The target was the ATP-dependent dethiobiotin synthetase BioD from Actinomycetes.

Target sequence: MSRVIVVTGTDTGVGKTIATAALAVRATDRGTVTVVKPTQTGVGDTTASRDTGPPPEAWSPAEPSDADEIHRLSGCAVREFTRLPDPLAPDSAARLRDVRIPTVGEHAERVRTITADTVLVEGAGGLLVRLDTEGGTILDLAVELGAEVYVVCRAGLGTLNHTELTVGALRGRGIEPAGLIIGAWPATPGLAETCNRADLPRVTGVRMDSVIPSGAGMLDGNAFQRAARSWALHDERQANRSVLPAVR

Starting minibinder sequence: MLILEFAKQALREAFRLAEEKFGSKSLKKLDYDGEIKDYKDKKGKPKRRMYVSVILKNAKGNTAKLEVERIKSKDGVKRKVKMTFKRKR

All structures and binding outcomes described here were predicted computationally, and none was measured in an experiment.

The first mutant carried L4K in binder helix 1, where the leucine lay against target V43 and its backbone hydrogen-bonded to target D68. The predicted effect on binding was negligible, and the starting design remained the current lead. K4 kept the backbone bond but traded V43 for contact with target S65 and a hydrogen bond to the target E63 backbone, apparently an even exchange.

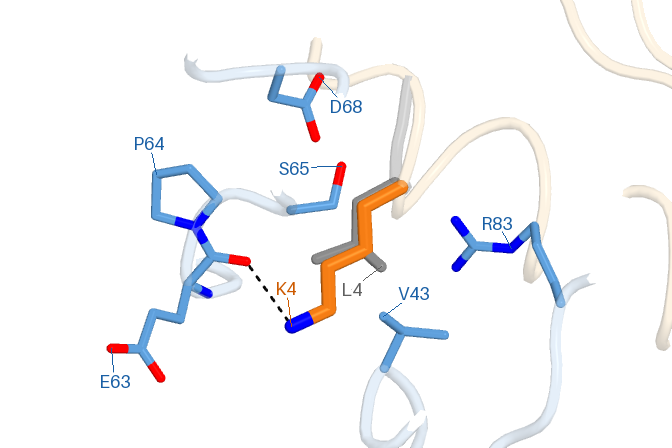
L4K, with the old side chain in gray, the new one in orange, and target residues including V43, E63, S65 and D68 in blue. Here and below, any dashes link polar atoms that lie close in one sampled model; the text counts only contacts that most of the models share.

Y32L replaced a strand 1 tyrosine that lay along target E80, F81, T82 and R83, hydrogen-bonding to E80 and R83 and, through its backbone, to target R110. As modelled, the mutation was a large loss for binding. The mutant could not be placed reliably on the target, plausibly because leucine lacks both the broad ring and the hydroxyl of tyrosine.

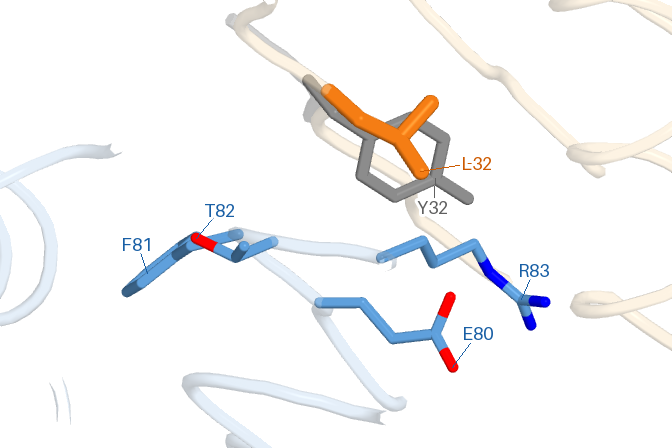
Y32L superimposed on the current lead's pose, beside target E80, F81, T82 and R83.

E35Y altered a strand 1 glutamate that rested against target R79. When placed in the current lead, it shifted predicted binding unfavorably. Y35 touched target A77 as well as R79, while binder R48 lost contact with target H71. The added surface probably did not make up for removing a negative charge beside an arginine.

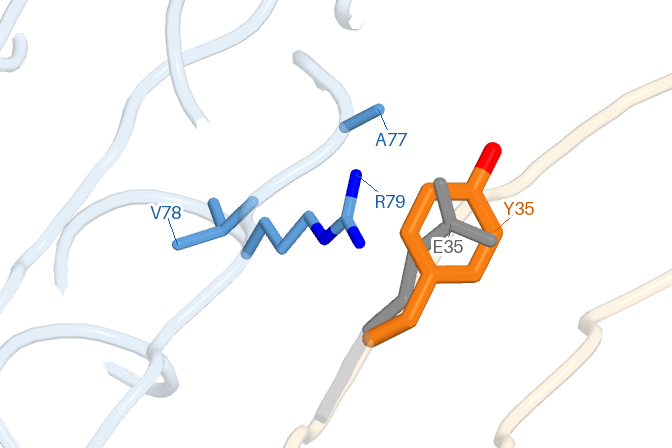
E35Y with target A77, V78 and R79.

E35Q exchanged the same glutamate, next to target R79, for its neutral amide. The computed effect on binding was strongly unfavorable, and no dependable bound arrangement emerged. Because glutamine nearly preserves the shape of glutamate, this again pointed to charge, with tyrosine's extra packing perhaps having softened the earlier loss.

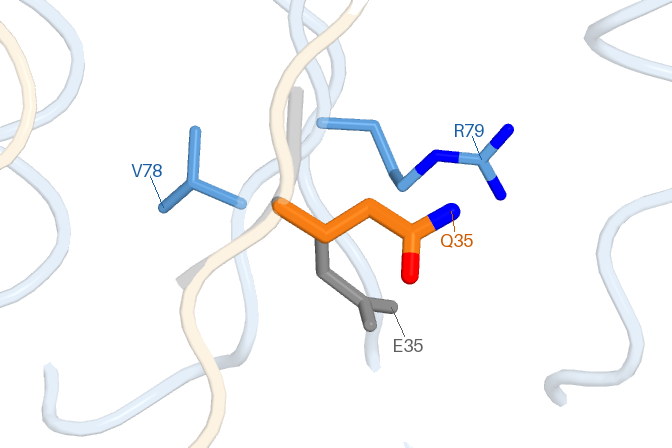
E35Q overlaid on the current lead's pose, with target V78 and R79.

L2F+R48Q changed a loop leucine touching target P64 and D68 and a strand 2 arginine lying against target H71. Judged by the prediction, the pair was a loss for binding. F2 additionally reached target E63, and Q48 hydrogen-bonded to H71. These contacts did not explain the decline, which could not be assigned to either mutation alone.

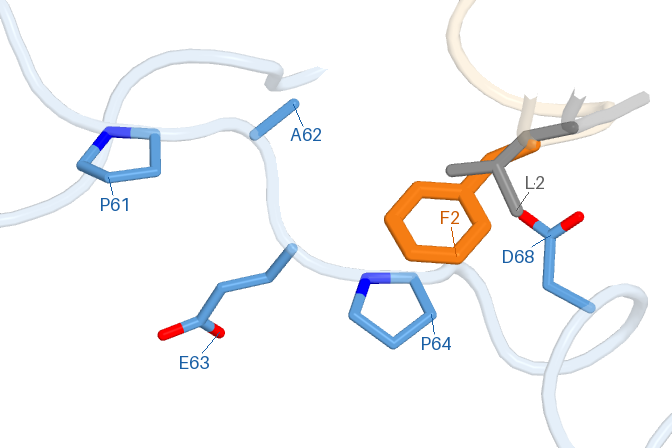
L2F with target residues including E63, P64 and D68.

L11N replaced a helix 1 leucine that only grazed target T46. Introduced into the current lead, it improved predicted binding greatly and was carried forward. N11 made no persistent contact with the target, so direct interactions did not account for the gain. One possibility is that a hydrophobic side chain was poorly suited to this polar part of the surface.

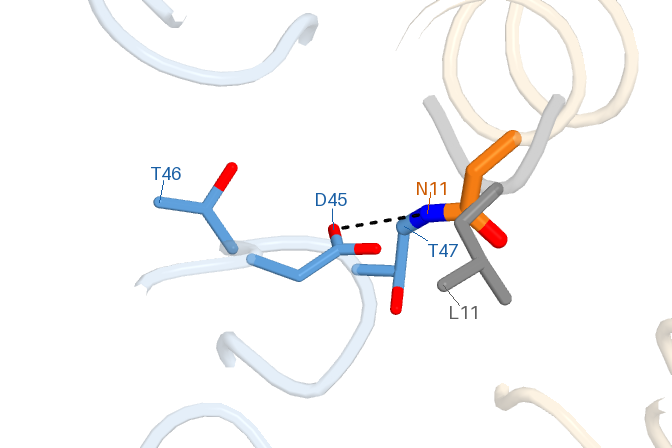
L11N near target D45, T46 and T47.

D33Y+G34Y affected neighbors in strand 1, where the aspartate formed a salt bridge with target R79 and the glycine made a backbone-to-backbone hydrogen bond with target E80. The predicted effect on binding was severely unfavorable, and the binder's position became uncertain. Losing the charge, crowding the paired strands with bulky rings, or both could have been responsible.

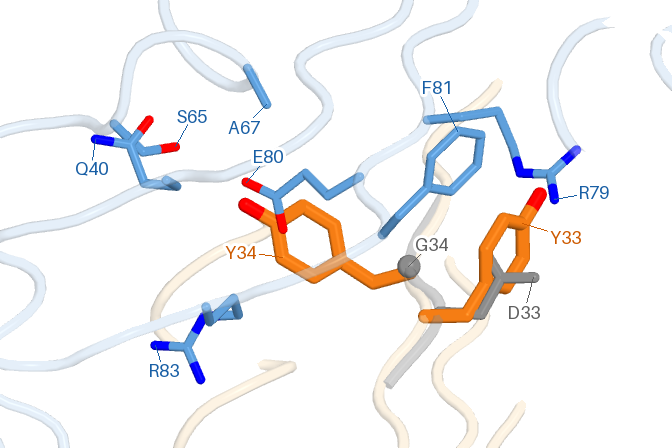
D33Y+G34Y superimposed on the current lead's pose, with target residues including R79, E80 and F81.

Y32K returned to the tyrosine, which in the current lead still covered target E80 through R83, hydrogen-bonded to E80 and made a backbone bond to target R110. In the model, this was a major loss for binding. No reliable complex was obtained. Since neither leucine nor lysine could stand in, the site probably depended on the flat ring, its hydroxyl or both.

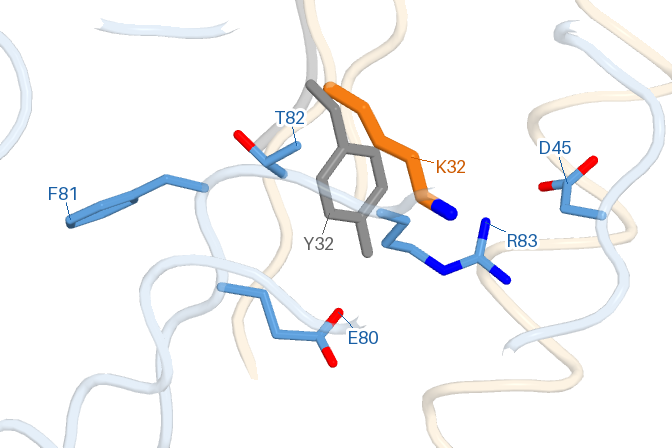
Y32K overlaid on the current lead's pose, with target residues including E80, F81, T82 and R83.

N11E put a negative charge at the helix 1 position where asparagine had no lasting target contact. Added to the current lead, it shifted computed binding favorably and was retained. E11 lay against target R83 and formed a salt bridge with it, while binder K29 gained a hydrogen bond to the R83 backbone. This position thus appeared to prefer a polar residue, especially one able to pair with the arginine.

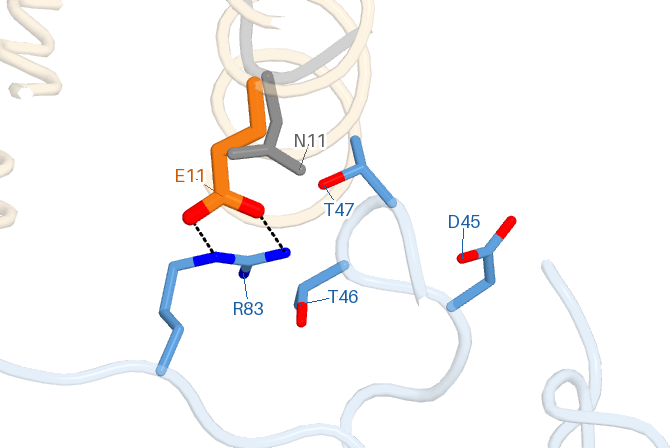
N11E with target D45, T46, T47 and R83.

I3F+L4N changed the start of helix 1, where I3 touched target D68, L4 touched target V43, and both backbones hydrogen-bonded to D68. The predicted effect on binding was favorable, and this mutant became the current lead. The backbone bonds survived, and F3 settled against target E80. N4 contacted target S65 and hydrogen-bonded to target R83 and the target E63 backbone. Binder R12 also regained contact with target W59, and binder K29 no longer held its positive charge close to R83. L4K had reached E63 and S65 without benefit, so the R83 bond or the new ring may have mattered more, although neither mutation was tested alone.

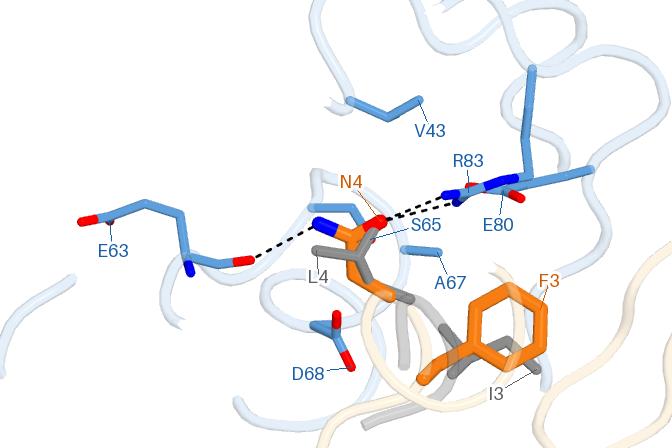
I3F+L4N with target residues including E63, S65, D68, E80 and R83.

A7W enlarged a helix 1 alanine that sat against target R83. As computed, the mutation was a loss for binding. W7 still touched R83, and new contacts joined binder F3, E11 and E19 to target A67, T46 and R50, respectively. However, the salt bridge from binder E11 to R83 disappeared, as did hydrogen bonds from binder K28 and K29 to the target backbone at D98 and R83. The bulky indole probably displaced interactions worth more than those it created.

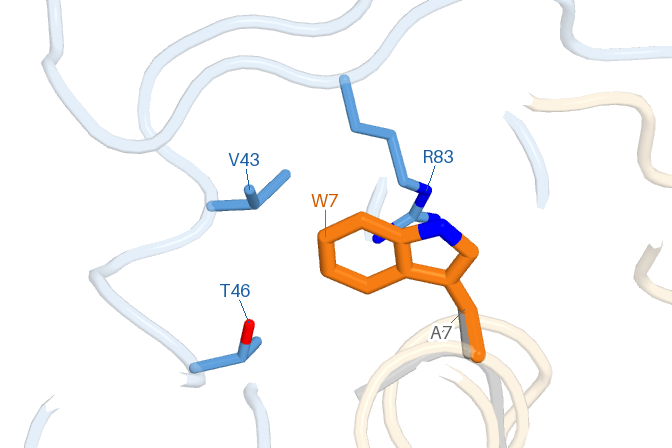
A7W with target V43, T46 and R83.

L2H replaced the loop leucine, which now lay against target E63, P64 and D68. Placed in the current lead, it left predicted binding about where it was and was not adopted. H2 retained P64 and D68 but not E63, suggesting that packing against E63 from this position contributed little.

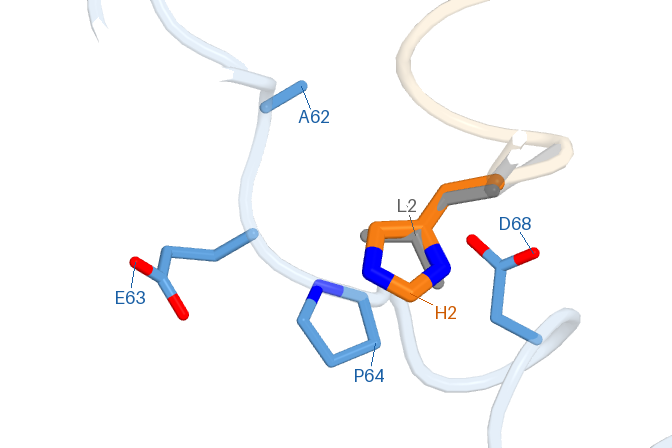
L2H beside target A62, E63, P64 and D68.

R12M removed a helix 1 arginine that leaned on target W59. The modelled effect on binding was essentially null, so the current lead stood. M12 touched target T46 instead, and binder D38 no longer packed against target H71. Neither the arginine's charge nor its W59 contact seemed essential.

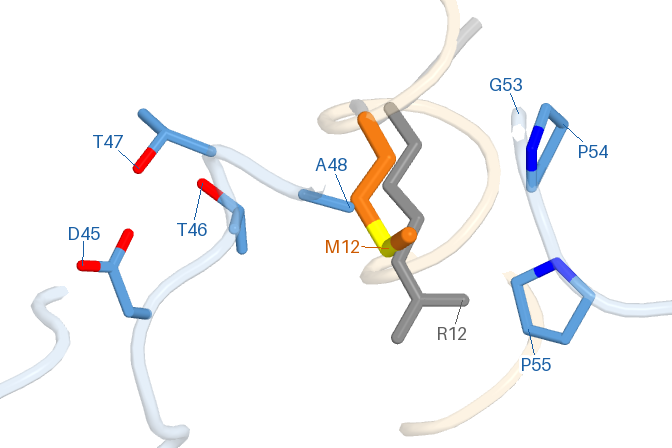
R12M with target residues including D45, T46, T47 and A48.

F15Y+L27T altered a helix 1 phenylalanine touching target A48 and a loop leucine that by then had no consistent target contact. By prediction, the pair made little difference to binding, and it was not kept. Neither new residue engaged the target steadily, and binder R12 lost contact with target W59. This edge of the interface probably contributed little, although offsetting effects could not be excluded.

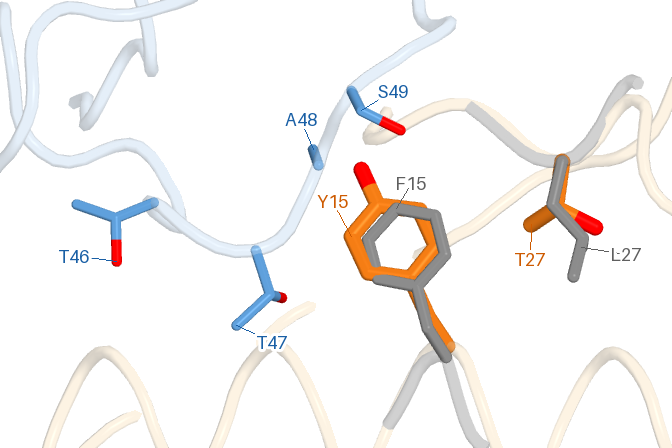
F15Y+L27T with target T46, T47, A48 and S49.

S26G+K37M changed a loop serine that just brushed target D51 and a strand 1 lysine resting on target A77. Built into the current lead, the pair left expected binding largely unchanged and was not carried forward. G26 had no stable target contact, M37 still met A77, and binder D38 lost its packing against target H71. Methionine presumably supplied much the same nonpolar surface as the hydrocarbon portion of lysine.

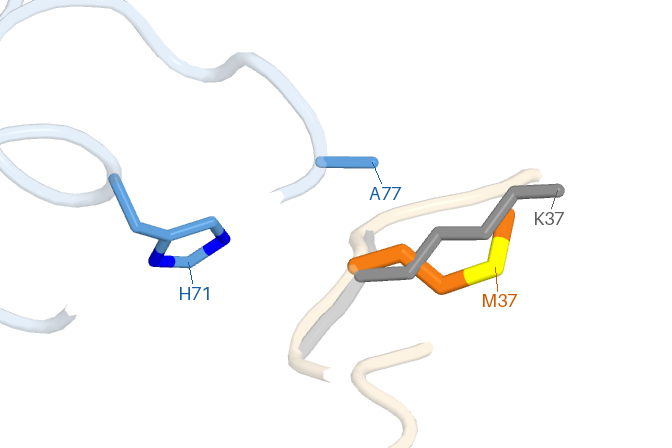
K37M with target H71 and A77.

The best design overall carried I3F+L4N+L11E relative to the start, with position 11 reached by way of asparagine. Its predicted binding was far better than that of the starting design, and its interface was modelled with confidence.

Final sequence: MLFNEFAKQAEREAFRLAEEKFGSKSLKKLDYDGEIKDYKDKKGKPKRRMYVSVILKNAKGNTAKLEVERIKSKDGVKRKVKMTFKRKR

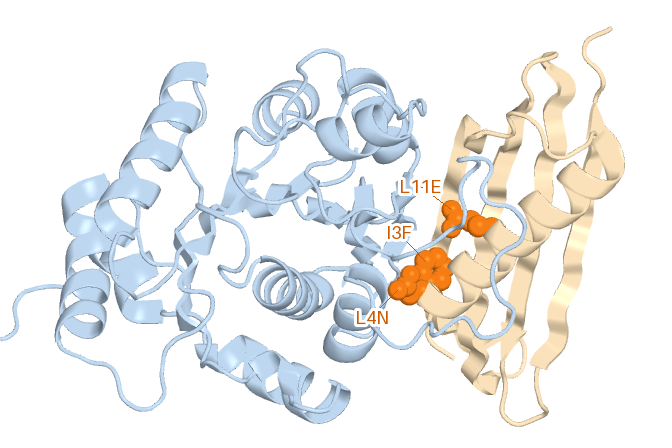
The whole final complex, with the target in pale blue, the binder in pale orange and the side chains that differ from the start as orange spheres.

Taken together, the predictions favored a binder whose strand 1 paired with the target, through backbone hydrogen bonds from binder G34 and I36 to target E80 and V78. Along that strand they favored tyrosine at position 32, spread over target E80 through R83, and glutamate at 35 beside target R79. Binder D33, salt-bridged to R79, and the small G34 also appeared worth keeping, though they were tested only together. Salt bridges from binder K28 and D31 to target D98 and R110 were present but never probed.

In binder helix 1, the predictions favored side chains that complemented target R83: a small residue at 7, a polar and preferably acidic one at 11, and phenylalanine at 3 combined with asparagine at 4. Binder positions 2, 12, 15, 26, 27 and 37 each tolerated a substitution without improvement. The changes to avoid were leucine or lysine at 32, loss of the charge at 35, paired tyrosines at 33 and 34, tryptophan at 7, leucine at 11 and the combination L2F+R48Q.